# Editing a minibinder against a plasmid stabilization protein

The target is a plasmid stabilization protein from Comamonadaceae.

Target sequence: MRKIRLTEAAQKDLERVVEFLATRSPQAAARAQLALADQLEKIKENPTIYRPVPSMPRQREAVLAFGSYGYVIRYLFDSDSDMVYVLRVWHQLEDRE

Starting binder: MERYFDPKTRKGTLKDGIKVLALTETIVLAIVPKDPNAPPRAVVLETDGEPSLDSIEAAVERYRAA

Folding the sequences together gives this model.
Amino acid sequence: MRKIRLTEAAQKDLERVVEFLATRSPQAAARAQLALADQLEKIKENPTIYRPVPSMPRQREAVLAFGSYGYVIRYLFDSDSDMVYVLRVWHQLEDRE
Amino acid sequence: MERYFDPKTRKGTLKDGIKVLALTETIVLAIVPKDPNAPPRAVVLETDGEPSLDSIEAAVERYRAA
């Protein structure tokens, strides 16, 4: 059974992203949590359909559009162990501009 | 106070209105104050086994005791 794990960095990223929304809008934070969980499940189901990172081809990024906000989930899929490792989670405006 | 956790939607509400969402088989995201006077913070918690109302509440208690 394929499993998904979050690195310490990914856990801290997720906490930061959700906390930022929660201080502004509890409803937006709740919707973001659900969208992120759904995207993680989609990655777990089909880990090879998302775009490889050009400079790190074993890593991939799934982009999640959510209202006027976007998130990027960077992960690595290890086919030998059948494991997905979530490496980073960014809000679109943090490191992509 | 009504507490619940729905394993199909992976959503729940704990005591004091703490909202939780199971992300993976053992990882839960919660927005919870560390103690009664602290501001709520988003935290990633690990449950002992499959997420349930009991295991999630236990994970929150461990977080608060740490």
């Amino acid at each position: 059974m394929r499993k998904i794990r979050l690195t310490e960095a990914a856990q801290k990223d997720l906490e930061r992203v959700v906390e930022f929304l929660a201080t502004r809008s509890p409803q937006a934070a709740a919707r973001a949590q659900l969208a992120l969980a759904d995207q993680l499940e989609k990655i777990k189901e089909n880990p090879t359909i998302y775009r490889p990172v050009p400079s790190m081809p074993r890593q991939r990024e799934a982009v999640l559009a959510f209202g006027s906000y976007g998130y990027v989930i960077r992960y690595l899929f290890d086919s030998d162990s059948d494991m997905v490792y979530v490496l980073r989670v960014w809000h679109q405006l943090e490191d992509r501009e | 106070m009504e507490r619940y956790f729905d394993p199909k939607t992976r959503k729940g509400t704990l005591k004091d209105g703490i909202k939780v969402l199971a992300l993976t088989e053992t990882i839960v995201l919660a927005i919870v104050p560390k103690d009664p006077n602290a501001p709520p913070r988003a935290v990633v918690l690990e449950t002992d086994g499959e997420p349930s109302l009991d295991s999630i509440e236990a994970a929150v208690e461990r977080y608060r005791a740490a």

Every structure and change in binding described here is computed, not measured.

1. Predicted affinity after R10K and E25D: improved, and this becomes the baseline. Lys10 keeps arginine's salt bridge to target Glu41. In a binder loop, Asp25 still pairs with target Lys44, but also meets Lys3 and hydrogen-bonds to the Ile4 backbone. The shorter acid may fit that strand better, though neither edit is tested alone. Elsewhere, binder Thr24 gains a hydrogen bond to target Glu41, while binder Arg41 loses target Glu19.

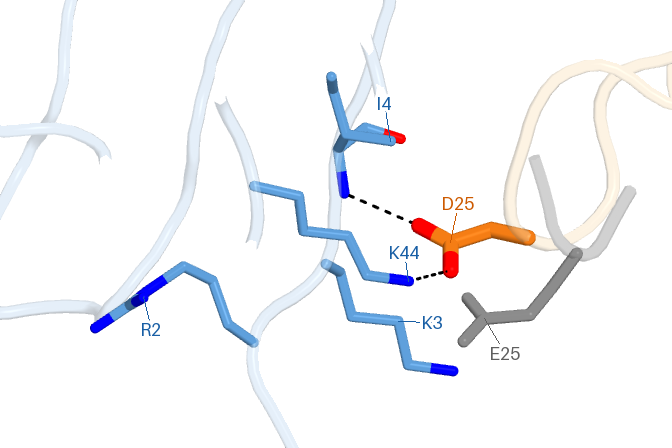
E25D beside target Lys3, Ile4 and Lys44, with the old side chain gray, the new one orange and target residues blue. Throughout, dashed lines are the polar contacts of just the one model drawn; a bond that most other predictions lack is treated as absent in the text.

2. As for T24N and P40S, the binder is predicted to bind far worse, so neither stays. Thr24, on strand 3, lay against target Ile4 and bonded to Glu41; the binder's loop residue Pro40 rested on target Ala22 and Thr23. Both edits remove nonpolar surface, a plausible cost, but the variant cannot be placed reliably.

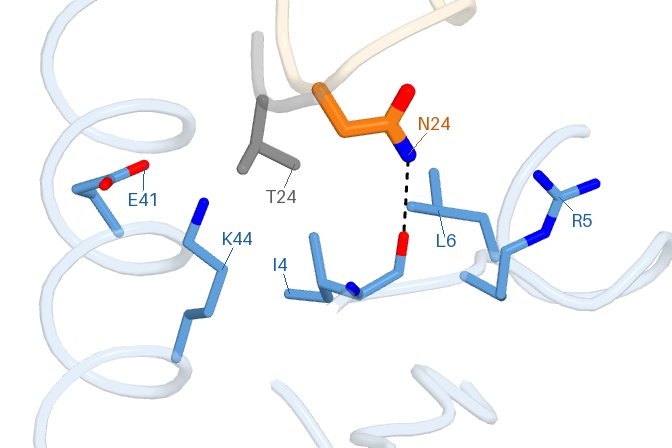
T24N with target Ile4, Glu41 and Lys44.

3. Were the binder to take on K11V and A42K, we would expect a large loss of binding, and the baseline stands. Lys11, on strand 2, touched target Leu34, while Ala42, on strand 5, nestled against target Glu15, Val18 and Glu19. No convincing complex emerges. Lysine may be too long for alanine's place, or valine too short to replace Lys11.

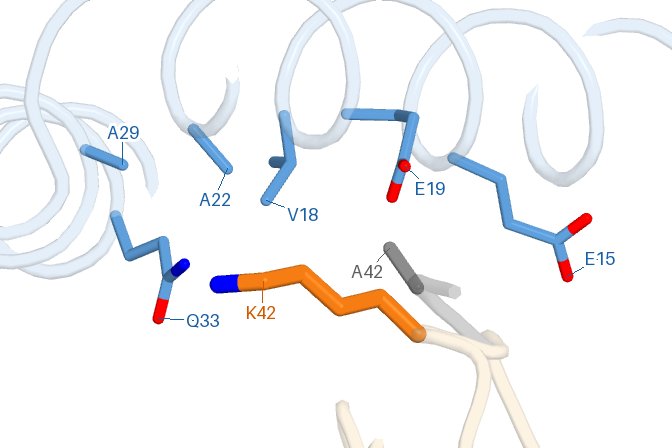
A42K with target Glu15, Val18 and Glu19.

4. Modelled affinity after I31N and A42P is improved, and both carry forward. On strand 4, Ile31 only grazed target Val18 and Gln33, and asparagine just brushes the latter. Pro42 sits on target Val18 and Glu19, giving up alanine's backbone hydrogen bond to Glu19. Its compact ring may suit this helix face, and a new salt bridge from binder Glu46 to target Arg5 could also contribute.

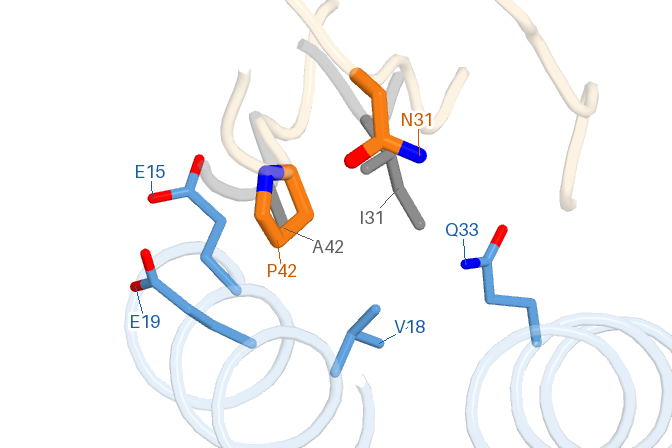
A42P and I31N with target Val18, Glu19 and Gln33.

5. With L21F and R41E, the binder ends up binding far worse in the prediction, and both are dropped. Leu21, on strand 3, lay against target Gln33 and Leu34; Arg41, on strand 5, paired with target Glu15 and Glu19 in this baseline. Glutamate would probably repel those acids, but without a trustworthy complex or separate edits, the cause stays open.

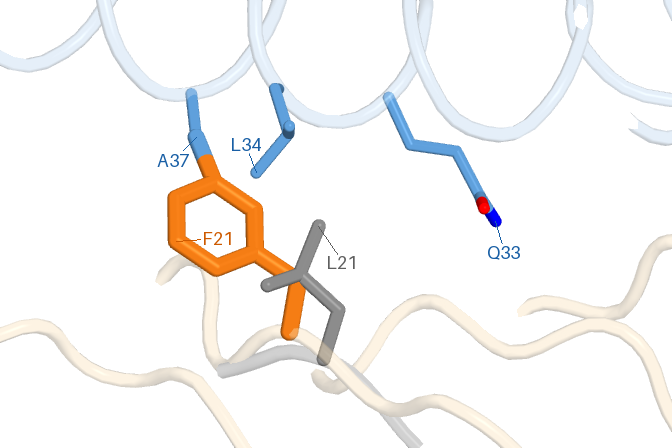
L21F with target Gln33, Leu34 and Ala37.

6. Taking on D25A and V43E would bring a large predicted loss of binding, so the baseline holds. Alanine cannot reproduce Asp25's bonds to target Lys44 and the Ile4 backbone. Val43, on strand 5, skimmed target Glu15, so a glutamate there might meet repulsion. Both are inferences, since the variant's placement is uncertain.

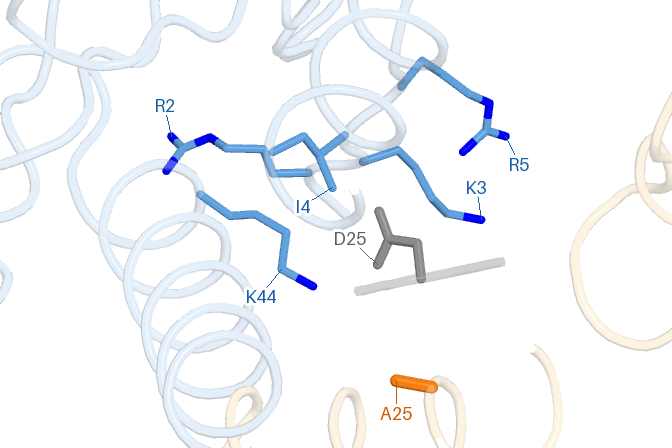
D25A laid onto the earlier pose, with target Lys3, Ile4 and Lys44.

7. Computed affinity after T13V: essentially unchanged, and threonine stays. Neither side chain makes a lasting target contact from this strand 2 position, which probably explains the indifference. Added packing between binder Thr24 and target Glu41 brings no evident benefit.

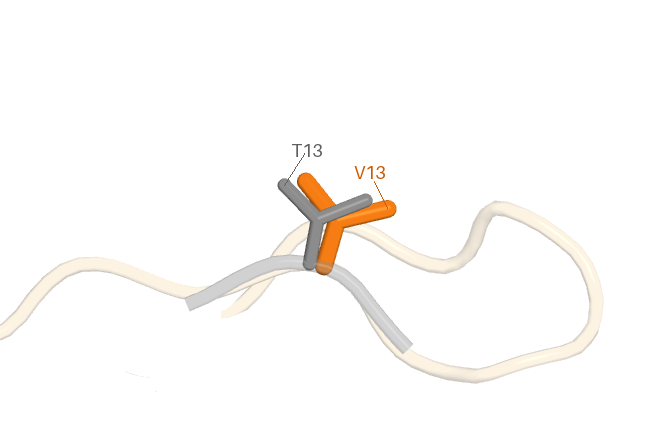
T13V, with no target residue near enough to draw.

8. As for K10R and L23H, predicted binding ends up far worse, and neither is kept. Arg10 loses the bridge to target Glu41 and only grazes Ala37 and Asp38. On strand 3, His23 retains leucine's contacts with target Ala37 and Leu40 and adds Leu14, but binder Thr24, Asp25 and Ile27 each lose packing. Arginine made that bridge in the starting design, so a polar histidine in a nonpolar patch is the likelier, though unproven, cause.

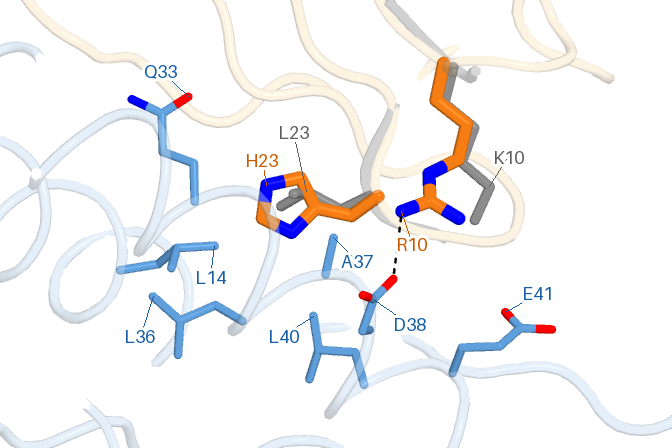
L23H and K10R with target Leu14, Ala37, Leu40 and Glu41.

9. Were the binder to adopt I27L and L29M, the expected result would be better binding, and both join the baseline. Along strand 4, Leu27 keeps target Leu6 and trades Arg5 for Gln11. Met29 keeps target Val18 and Gln33 and also reaches Leu14. That longer, flexible reach may help, even as binder Leu23 and Thr24 leave target Leu40 and the threonine's hydrogen bond breaks.

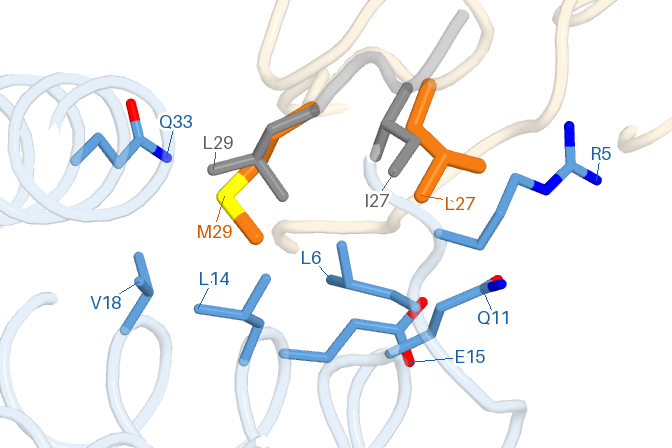
L29M and I27L with target Leu6, Gln11, Leu14 and Val18.

10. Predicted affinity after L21K and R41E is sharply reduced, so both are discarded. A charge replaces the leucine lying on target Gln33 and Leu34, and an acid replaces the arginine paired with target Glu19. Either could hurt, and there is no dependable structure to distinguish them.

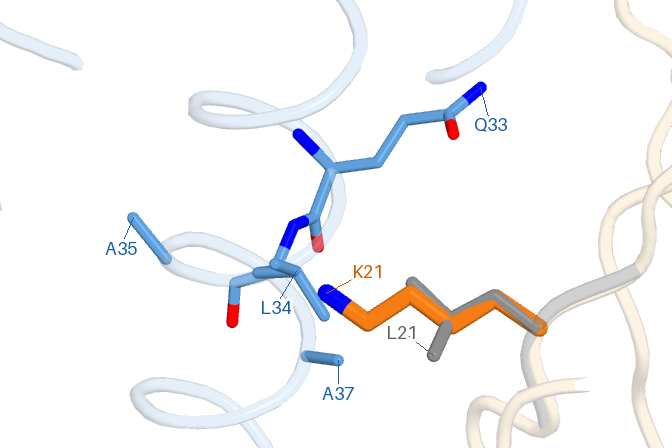
L21K laid onto the earlier pose, with target Gln33, Leu34 and Ala37.

11. As for M29I, the binder is modelled to bind about as well as before, and methionine remains. Isoleucine holds target Val18 and Gln33 but loses Leu14. Reaching that leucine therefore seems dispensable, which cautions against crediting it for step 9.

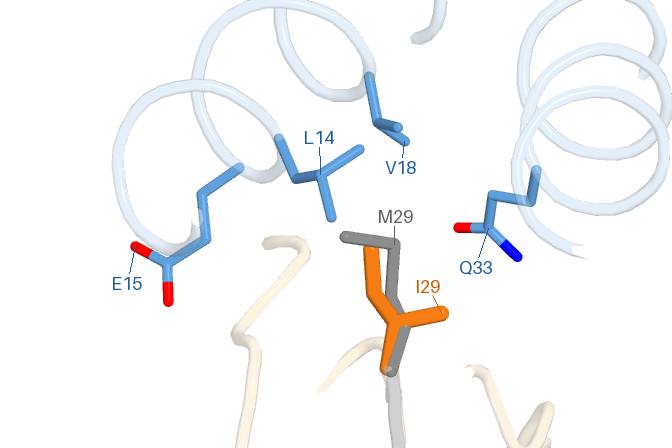
M29I with target Leu14, Val18 and Gln33.

12. Adopting L23I and D25P would cause a large computed loss of binding, leaving the baseline in place. The binder docks differently: Ile23 merely brushes target Leu34, where leucine rested on Ala37, and Pro25 lies on target Glu41, where aspartate paired with Lys44. Losing that charge pair or stiffening the loop may drive the shift, though isoleucine could share responsibility.

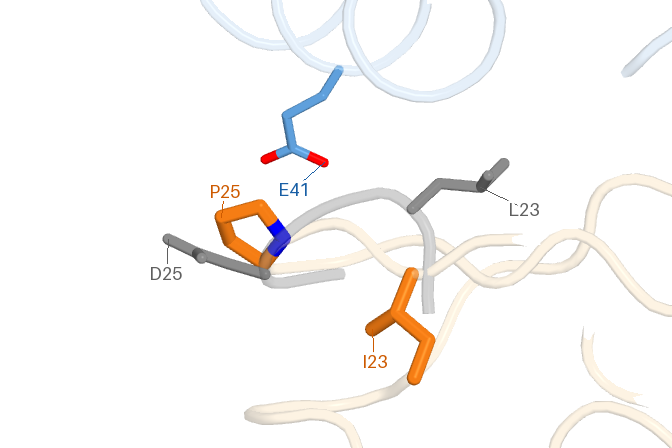
D25P and L23I near target Glu41, with the old binder laid onto the new pose.

13. Expected affinity after L21F and R41E, now on the current baseline: again greatly reduced, and again neither stays. This time the contacts can be read. Phe21 preserves leucine's contacts with target Gln33 and Leu34 and adds Ala30, whereas binder Glu41 faces target Glu19 with like charge instead of a salt bridge. That points to repulsion, without clearing phenylalanine.

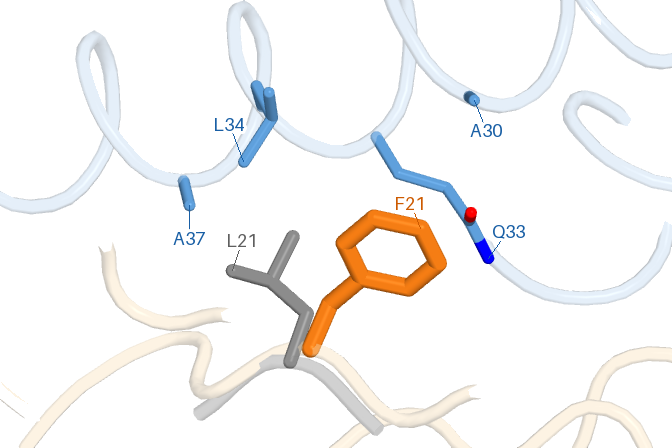
L21F with target Ala30, Gln33 and Leu34.

14. With N31H, the binder ends up with better predicted binding, and histidine carries forward. Asn31 had no persistent partner, while His31 hydrogen-bonds to target Gln33, probably because its ring reaches farther. The gain belongs to this edit alone, and comes despite binder Lys10 losing target Glu41 and binder Leu23 leaving target Ala37.

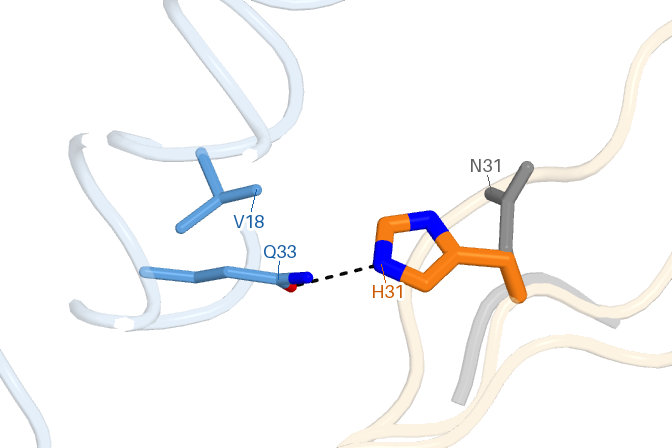
N31H with target Val18 and Gln33.

15. Were the binder to take on L21K and M29V, modelled binding would fall steeply, so the baseline stays. Leu21 covered target Gln33 and Leu34, and Met29 spanned target Leu14, Val18 and Gln33. No reliable arrangement is found. Adding charge and shortening a side chain plausibly erode the same nonpolar patch.

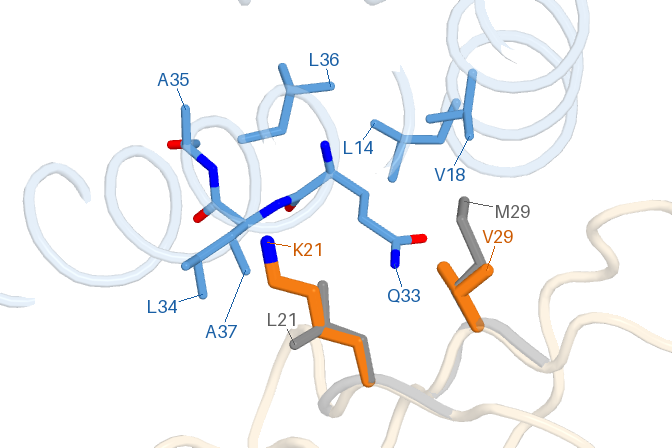
L21K and M29V laid onto the earlier pose, with target Leu14, Val18, Gln33 and Leu34.

16. Predicted affinity after L27Y and T47V: improved, and both are kept. Leu27 touched target Leu6 and Gln11; tyrosine lies along target Arg5 and Leu6, hydrogen-bonding to the former and to the latter's backbone. Binder Thr24 regains target Leu40 and its bond to Glu41, and binder Asp25 again bonds to the target's Ile4 backbone. Loop position 47 has no stable contact before or after, so tyrosine is the likelier contributor.

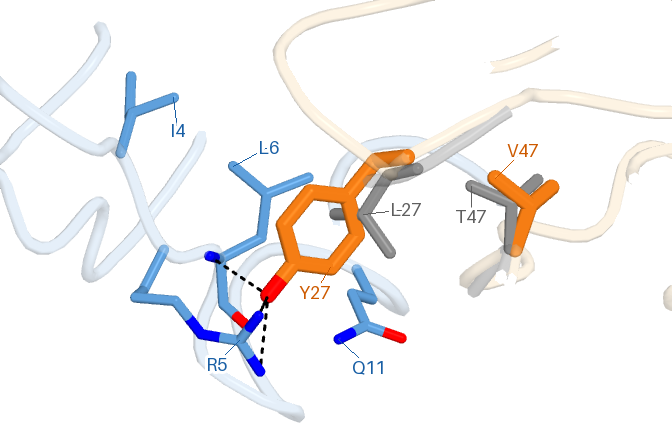
L27Y and T47V with target Ile4, Arg5, Leu6 and Gln11.

The best design carries R10K, E25D, I27Y, L29M, I31H, A42P and T47V. It is predicted to bind far better than the start, with a confidently modelled interface.

Final binder: MERYFDPKTKKGTLKDGIKVLALTDTYVMAHVPKDPNAPPRPVVLEVDGEPSLDSIEAAVERYRAA

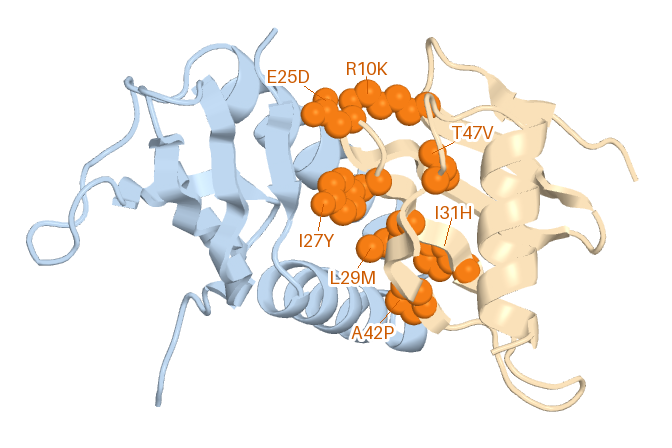
The final complex, with the target pale blue, the binder pale orange and side chains that differ from the start as orange spheres.

The predictions favor a nonpolar center flanked by matched polar groups. Against the target's helices, that means leucine at binder position 21, methionine or isoleucine at 29, and a compact residue such as proline at 42. Histidine at 31, bonding to target Gln33, is the one gain traced to a single edit. Along the target's strand, the favored binder residues are Thr24, a short acid at 25 and a hydrogen-bonding aromatic at 27.

Around these, binder Lys10, Arg41 and Glu46 complement target Asp38, Glu19 and Arg5 respectively, and the unedited binder Val44 rests on target Gln11 and Glu15. The predictions argue against acids at binder positions 41 and 43, lysine at 21 or 42, histidine at 23, and giving up Thr24 or the acid at 25, although each of these warnings rests on paired edits.